Engineer: The target is a putative quinol monooxygenase from Microbacteriaceae, with this sequence: MPTEIITLTVQPGRRAEFLQKVAETGPAYLAQPGVQSARFFTQIDDDDSVLGVIDWASKADLEAAVASPAGQSFLGAIGPLLAGAPAMRLGEAVPA

The starting design is an 81-residue minibinder: SKSLEEKVDELVEKMVKVVKALGLKYFYYFAMGFVKEKLSKEAFKDWANRFLDSLKDEKKREEIERLAREVIKIFEENEKQ

This is the structural model for those sequences.
């Protein structure tokens, strides 16, 4: 069950607008099959960064959600507000 | 025959089948936001240049630059309606 960890760098001064787009289009994207949990955070000490942690049932579900109409709507809404390529990593939990 | 949005969706679908890297797929979906939101070609060019400057991998930069030019062609076709 992969966890997606992503840092989204937003254009200076546009983080509030970015979060509004997330609120408008994010729920449909995060309701796609295979989303187990999702949380977004404003980064402390970096006014231009948003952090995301999404647990997926599988990598295939992640890829399908990105390609879905809801995923395209979400990505299209936030994309123009980004300052560069997102930093994204997938990982699996290690039992403690 | 199709709307601009439908032409864009068809292009993205074709390119996603050829492009295996998830990062390149994200670029297409982000770029389509400019077209679907009817933002200007100039705004897209400005954004794409910043996106390219943030990339360190020269091969990825070249691939994305080529894809950005395809998106610019779509803007130009739409402007000629």
């Amino acid at each position: 069950m992969p966890t997606e960890i992503i840092t989204l760098t937003v254009q200076p001064g546009r983080r509030a607008e970015f979060l509004q787009k997330v609120a408008e289009t994010g729920p449909a994207y995060l309701a796609q099959p295979g989303v187990q949990s999702a949380r977004f955070f404003t980064q402390i000490d970096d006014d231009d960064s948003v952090l995301g942690v999404i647990d997926w049932a599988s990598k295939a579900d992640l890829e399908a959600a990105v390609a879905s109409p809801a995923g395209q709507s979400f990505l299209g809404a936030i994309g123009p507000l980004l300052a560069g390529a997102p930093a994204m990593r997938l990982g699996e939990a290690v039992p403690a | 025959s199709k709307s601009l949005e439908e032409k864009v969706d068809e292009l993205v679908e074709k390119m996603v089948k050829v492009v295996k890297a998830l990062g390149l797929k994200y670029f297409y979906y982000f770029a389509m936001g400019f077209v679907k939101e009817k933002l200007s070609k100039e705004a897209f060019k400005d954004w794409a240049n910043r996106f390219l400057d943030s990339l360190k991998d020269e091969k990825k930069r070249e691939e994305i630059e080529r894809l950005a030019r395809e998106v610019i062609k779509i803007f130009e076709e739409n402007e000629k309606q």

How does it sit?

Analyst: Every structure and outcome here is computed, and none of these binders has been made or measured. Binder helix 2 lays L22, Y26, Y29 and F30 across a largely hydrophobic patch that includes target L62, V66, L75 and M88. Binder F34 and L39 meet target P80. From helix 3, W47, F51 and S54 follow the target from G79 into the loop spanning L82 to P86.

Engineer: Take that as the template, the best design so far. What about Y26→F with S54→I? Y26 rests on target V66, L75 and M88, and S54 hydrogen-bonds to the backbone of target A85.

Analyst: The variant scores below the template, and its placement on the target is uncertain. Both mutations remove a hydroxyl. Losing the serine's bond may matter, but the effects can't be separated.

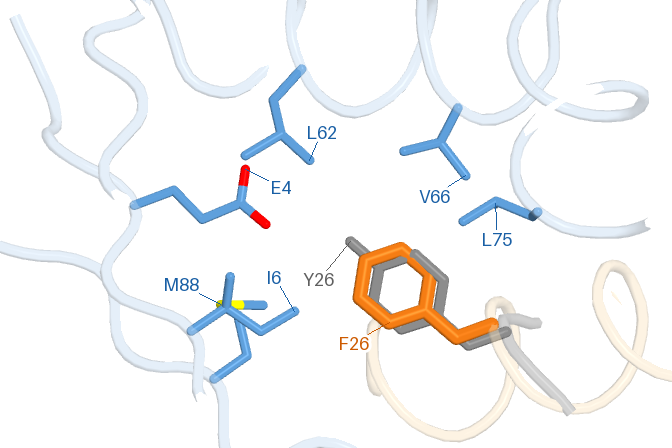
Y26→F near target V66, L75 and M88, with the old side chain gray, the new one orange and target residues blue. In every panel, a dashed line is a polar contact in that particular model; the text follows the consensus of the predictions, so the two can differ.

Engineer: Next are L22→V and W47→V. L22 touches target L62 and M88, while W47 lies against G79 and P80 and hydrogen-bonds to the backbone of G79 and L82.

Analyst: This pair is predicted to bind far more weakly, with no reliable binding geometry. Shrinking both side chains probably leaves gaps at separate parts of the interface.

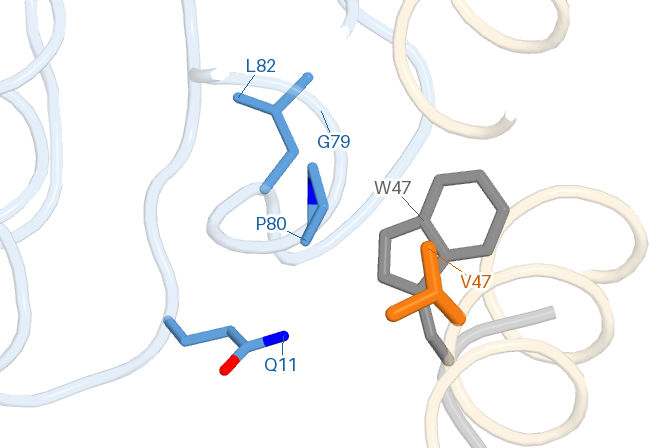
W47→V near target G79, P80 and L82, with the variant laid onto the earlier design's pose.

Engineer: And E37→Q? That helix 2 glutamate has no lasting contact with the target.

Analyst: It scores above the template and replaces it. Q37 hydrogen-bonds to the backbone of target G76, and binder L55 now meets target A85. An amide can donate a hydrogen bond to a backbone carbonyl, which a charged glutamate cannot, and that likely explains the gain.

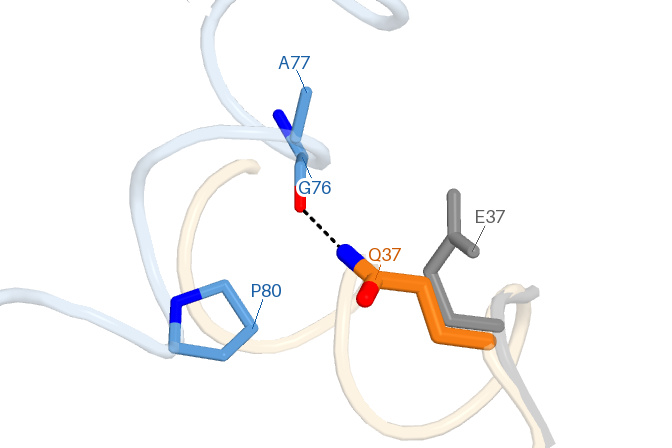
E37→Q beside target G76, A77 and P80.

Engineer: What does F30→V do? The ring sits among target L75, I78, G79, L82 and P86.

Analyst: Predicted binding is weaker. V30 reaches only G79 and P80. Binder W47 also loses its packing against G79 and its bond to L82, and binder F51 leaves G84. Valine seems too short to fill this hydrophobic hollow.

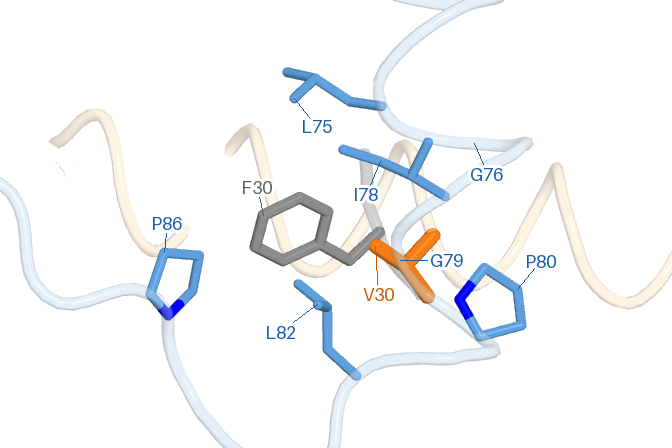
F30→V among target L75, I78, G79, L82 and P86.

Engineer: How about L39→Y, in the binder loop that touches target P80?

Analyst: It scores about level with the template, so leucine stays. Y39 touches the same proline, and the larger ring apparently adds nothing useful.

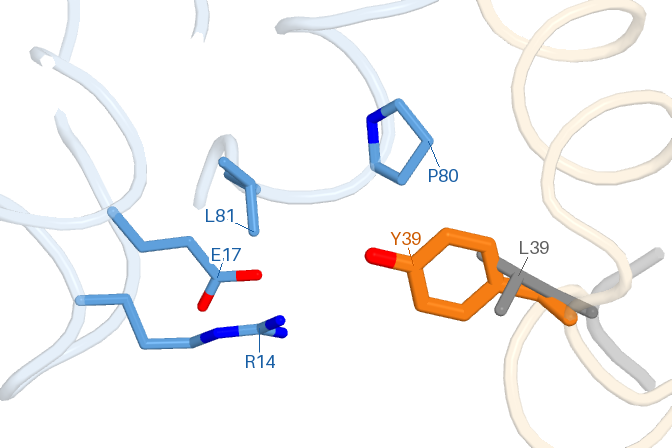
L39→Y near target P80 and L81.

Engineer: Now take F30→Y, F34→H and L39→M together. F30 occupies that hollow, and the other two flank target P80.

Analyst: The variant falls far below the template, and no dependable pose emerges. Tyrosine and histidine bring polar groups to nonpolar contacts, a plausible cost, though no single mutation can be blamed.

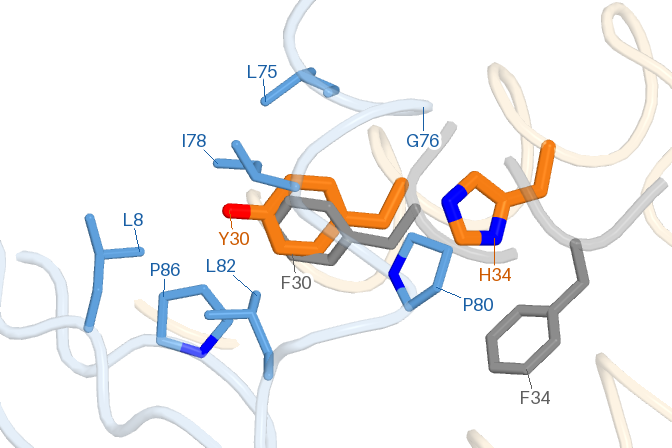
F30→Y and F34→H near target L75, P80, L82 and P86.

Engineer: What about R50→Y? This helix 3 arginine only grazes target Q11, A83 and G84.

Analyst: It is predicted to bind much more weakly, and where it sits becomes unclear. Such light contacts don't explain so large a drop. Perhaps a rigid ring fits poorly where a flexible, charged chain can turn toward water.

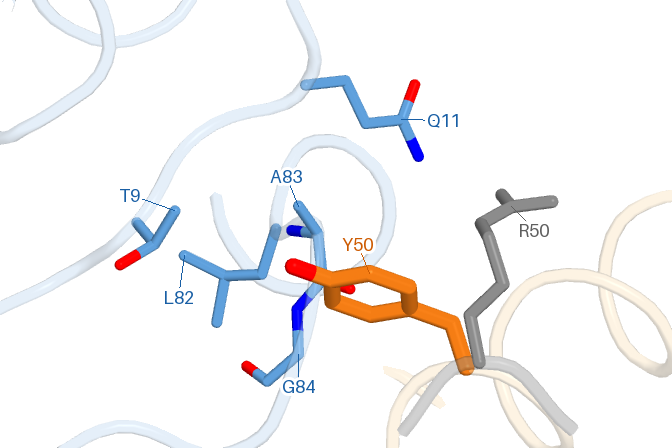
R50→Y near target Q11, A83 and G84, with the variant laid onto the earlier design's pose.

Engineer: Then come G23→L and F30→M, both in helix 2. G23 has no regular target partner, and F30 lies in the hollow between target L75 and P86.

Analyst: This variant is predicted to bind more tightly and becomes the template. M30 keeps L75, G79, L82 and P86, though not I78, while L23 brushes A85. Binder Y26 gains target P86, and F51 loses G84. Methionine may mold to the hollow with the reach valine lacks, and leucine may steady the helix better than glycine. Either could be responsible.

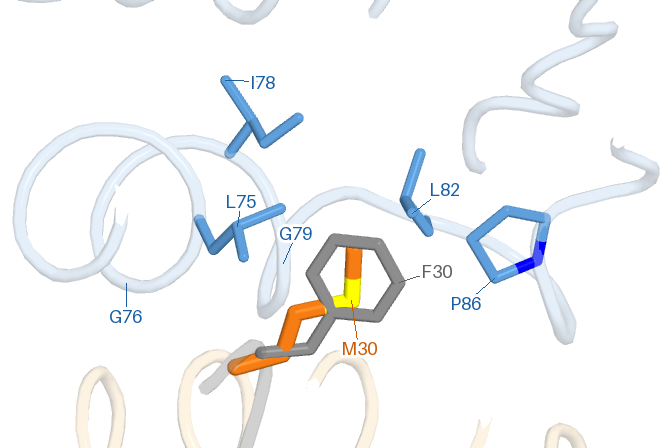
F30→M among target L75, G79, L82 and P86.

Engineer: Consider W47→F, S54→D and I64→L. W47 covers target G79 and P80 and bonds to the backbone there, S54 bonds to A85, and I64 is away from the interface in helix 4.

Analyst: Together they score far below the template. F47 only skims G79 and L82, D54 touches A85 and still bonds to its backbone, and L64 stays clear of the target. Binder Y26 and M30 both lose target P86. The fit along that loop seems to loosen, but this variant alone can't show why.

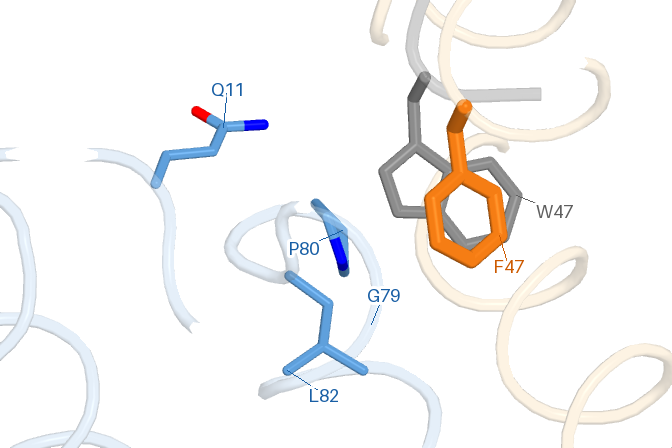
W47→F near target G79, P80 and L82.

Engineer: What about V19→A, Y26→W and G33→S? V19 has no settled target contact, Y26 touches V66, L75, P86 and M88, and G33 lightly meets G76 and P80.

Analyst: Binding is predicted to weaken. W26 trades target V66 for I6 and L8, S33 sits against G76 and bonds to its backbone, and A19 remains out of contact. Binder L23 gains M88, F51 regains G84, and M30 swaps P86 for I78. The added contacts don't account for the decline, though the bulkier residues may shift how helix 2 sits.

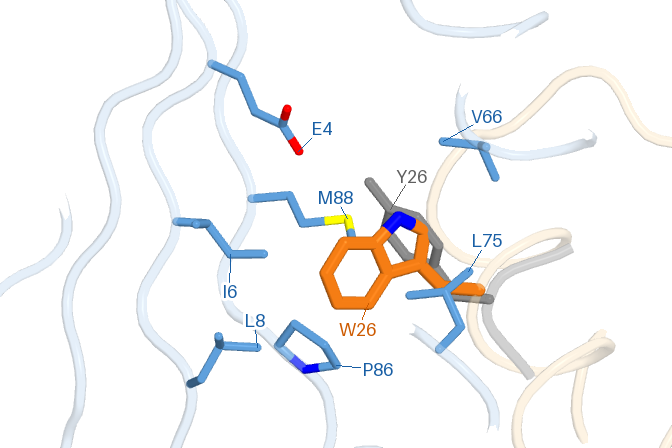
Y26→W among target I6, L8, V66, L75, P86 and M88.

Engineer: Next are Y28→A, L52→S and E70→K, in helices 2, 3 and 4. None of those residues holds a contact with the target.

Analyst: The variant scores above the template, and all three mutations carry forward. The new residues also stay off the target, but binder Q37 adds a bond to the backbone of target A77. Any benefit is presumably indirect, perhaps through how the binder's helices settle together.

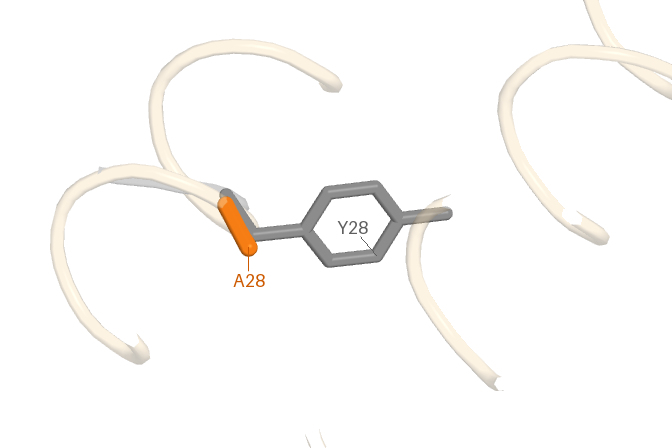
Y28→A, with no target residue close enough to be drawn.

Engineer: And F34→R, where the ring lies against target P80?

Analyst: Predicted binding is far weaker, with no trustworthy placement. Aromatic rings stack well against proline, and a flexible, charged arginine is probably a poor substitute.

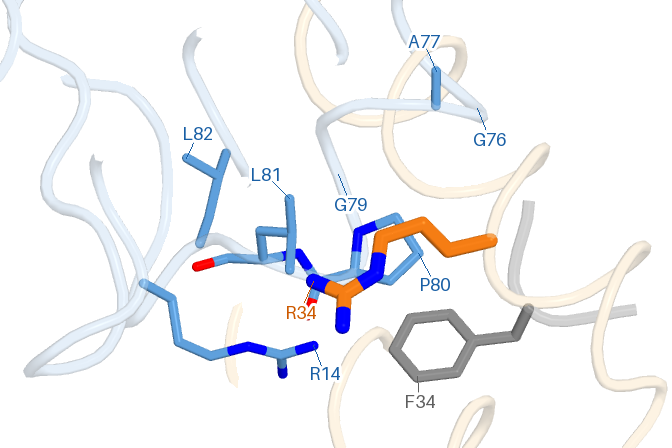
F34→R near target A77, P80 and L81, with the variant laid onto the earlier design's pose.

Engineer: What does W47→F do alone? In this template, W47 touches target G79 and P80 and bonds to the G79 backbone.

Analyst: It scores much the same, and the template keeps tryptophan. F47 rests on G79 without the bond, and Q37 loses its bond to A77. Binder R50, however, now bonds to the backbone of target L82 and touches A83, which may compensate. The indole's hydrogen bond looks dispensable here.

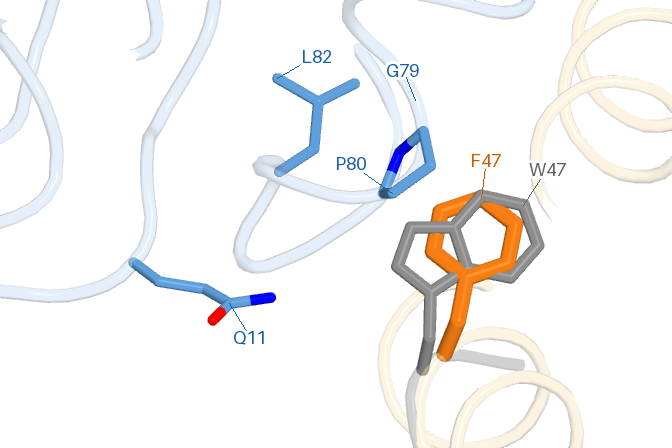
W47→F beside target G79, P80 and L82.

Engineer: And S54→D alone, at the serine bonded to the backbone of target A85?

Analyst: That lands far below the template. The binder shifts, D54 keeps no stable contact, and L55 loses A85. This points to aspartate as a likely culprit in the earlier variant with W47→F and I64→L. The bond survived there, so the trouble may be a negative charge against this nonpolar loop.

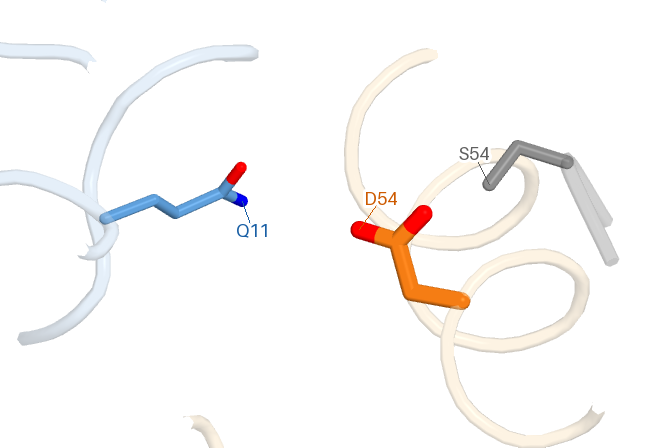
S54→D with target Q11, the old binder laid onto the new pose.

Engineer: What about F34→Y, at the ring that meets target P80?

Analyst: It is predicted to bind far more weakly. Y34 still touches P80 and binder M32 gains target Q72, but L39 loses P80 and Q37 loses its bond to A77. The hydroxyl may disturb this corner. Histidine, arginine and tyrosine all add polarity here, and all appear in much poorer variants.

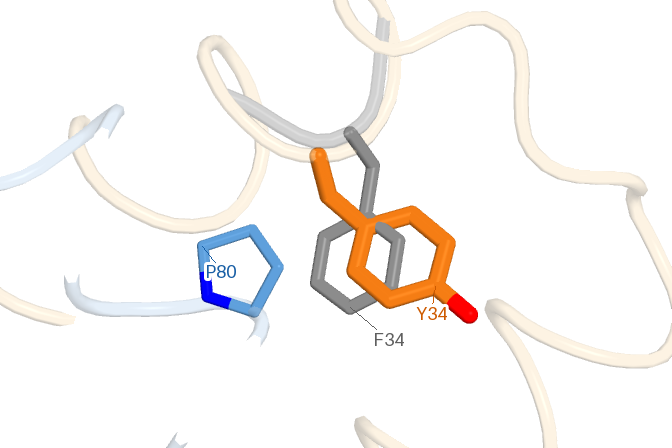
F34→Y against target P80.

Engineer: Take L22→Q, R50→H and L55→F. L22 now touches target L62, V66 and M88, R50 skims Q11 and L82 through G84, and L55 rests on A85.

Analyst: The variant scores far below the template. Q22 makes only glancing contact with L62, E63 and V66, as H50 does with A83 and G84. F55 keeps A85, while binder L23 picks up target P86 and Y26 picks up M88. A polar glutamine on the hydrophobic patch is one suspect, but position 50 has already proved sensitive.

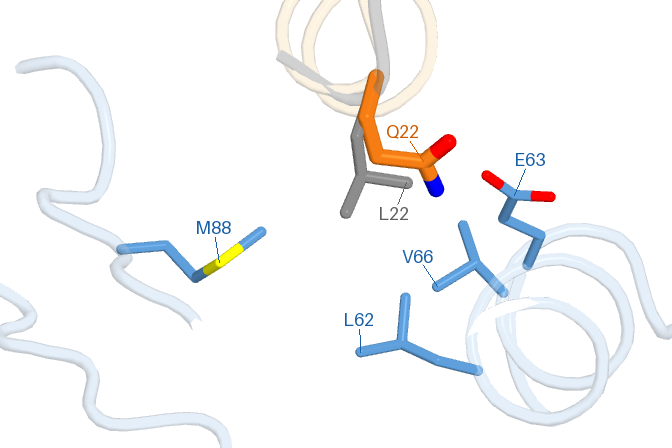
L22→Q near target L62, E63, V66 and M88.

Engineer: Which design is best overall?

Analyst: The one carrying G23→L, Y28→A, F30→M, E37→Q, L52→S and E70→K. It scores far above the start, with a confidently predicted interface. Its sequence is: SKSLEEKVDELVEKMVKVVKALLLKYFAYMAMGFVKQKLSKEAFKDWANRFSDSLKDEKKREEIERLARKVIKIFEENEKQ

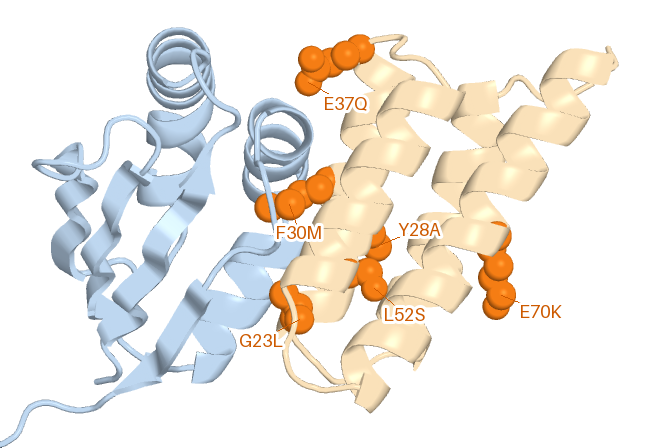
The final complex, with the target pale blue, the binder pale orange and side chains that differ from the start as orange spheres.

Engineer: So what does this target want from a binder?

Analyst: The predictions favor hydrophobic coverage with hydrogen bonds to the target's backbone around it. Binder L22, Y26 and Y29 cover the patch around target V66 and L75, though Y29 is never varied. Position 30 suits a long nonpolar side chain, methionine or phenylalanine, reaching L82 and P86. Target P80 favors phenylalanine at binder 34, with leucine or tyrosine at 39. Position 47 takes either tryptophan or phenylalanine against G79.

At the edges, glutamine at binder 37 bonds to target G76 and A77, and a small, neutral serine at 54 bonds to A85, with F51 and L55 lying along the same loop.

The predictions argue against valine at 30, polar groups at 34, aspartate at 54 and tyrosine in place of R50. Shrinking 22 and 47 or making 22 polar also looks risky, although those changes appear only in combinations.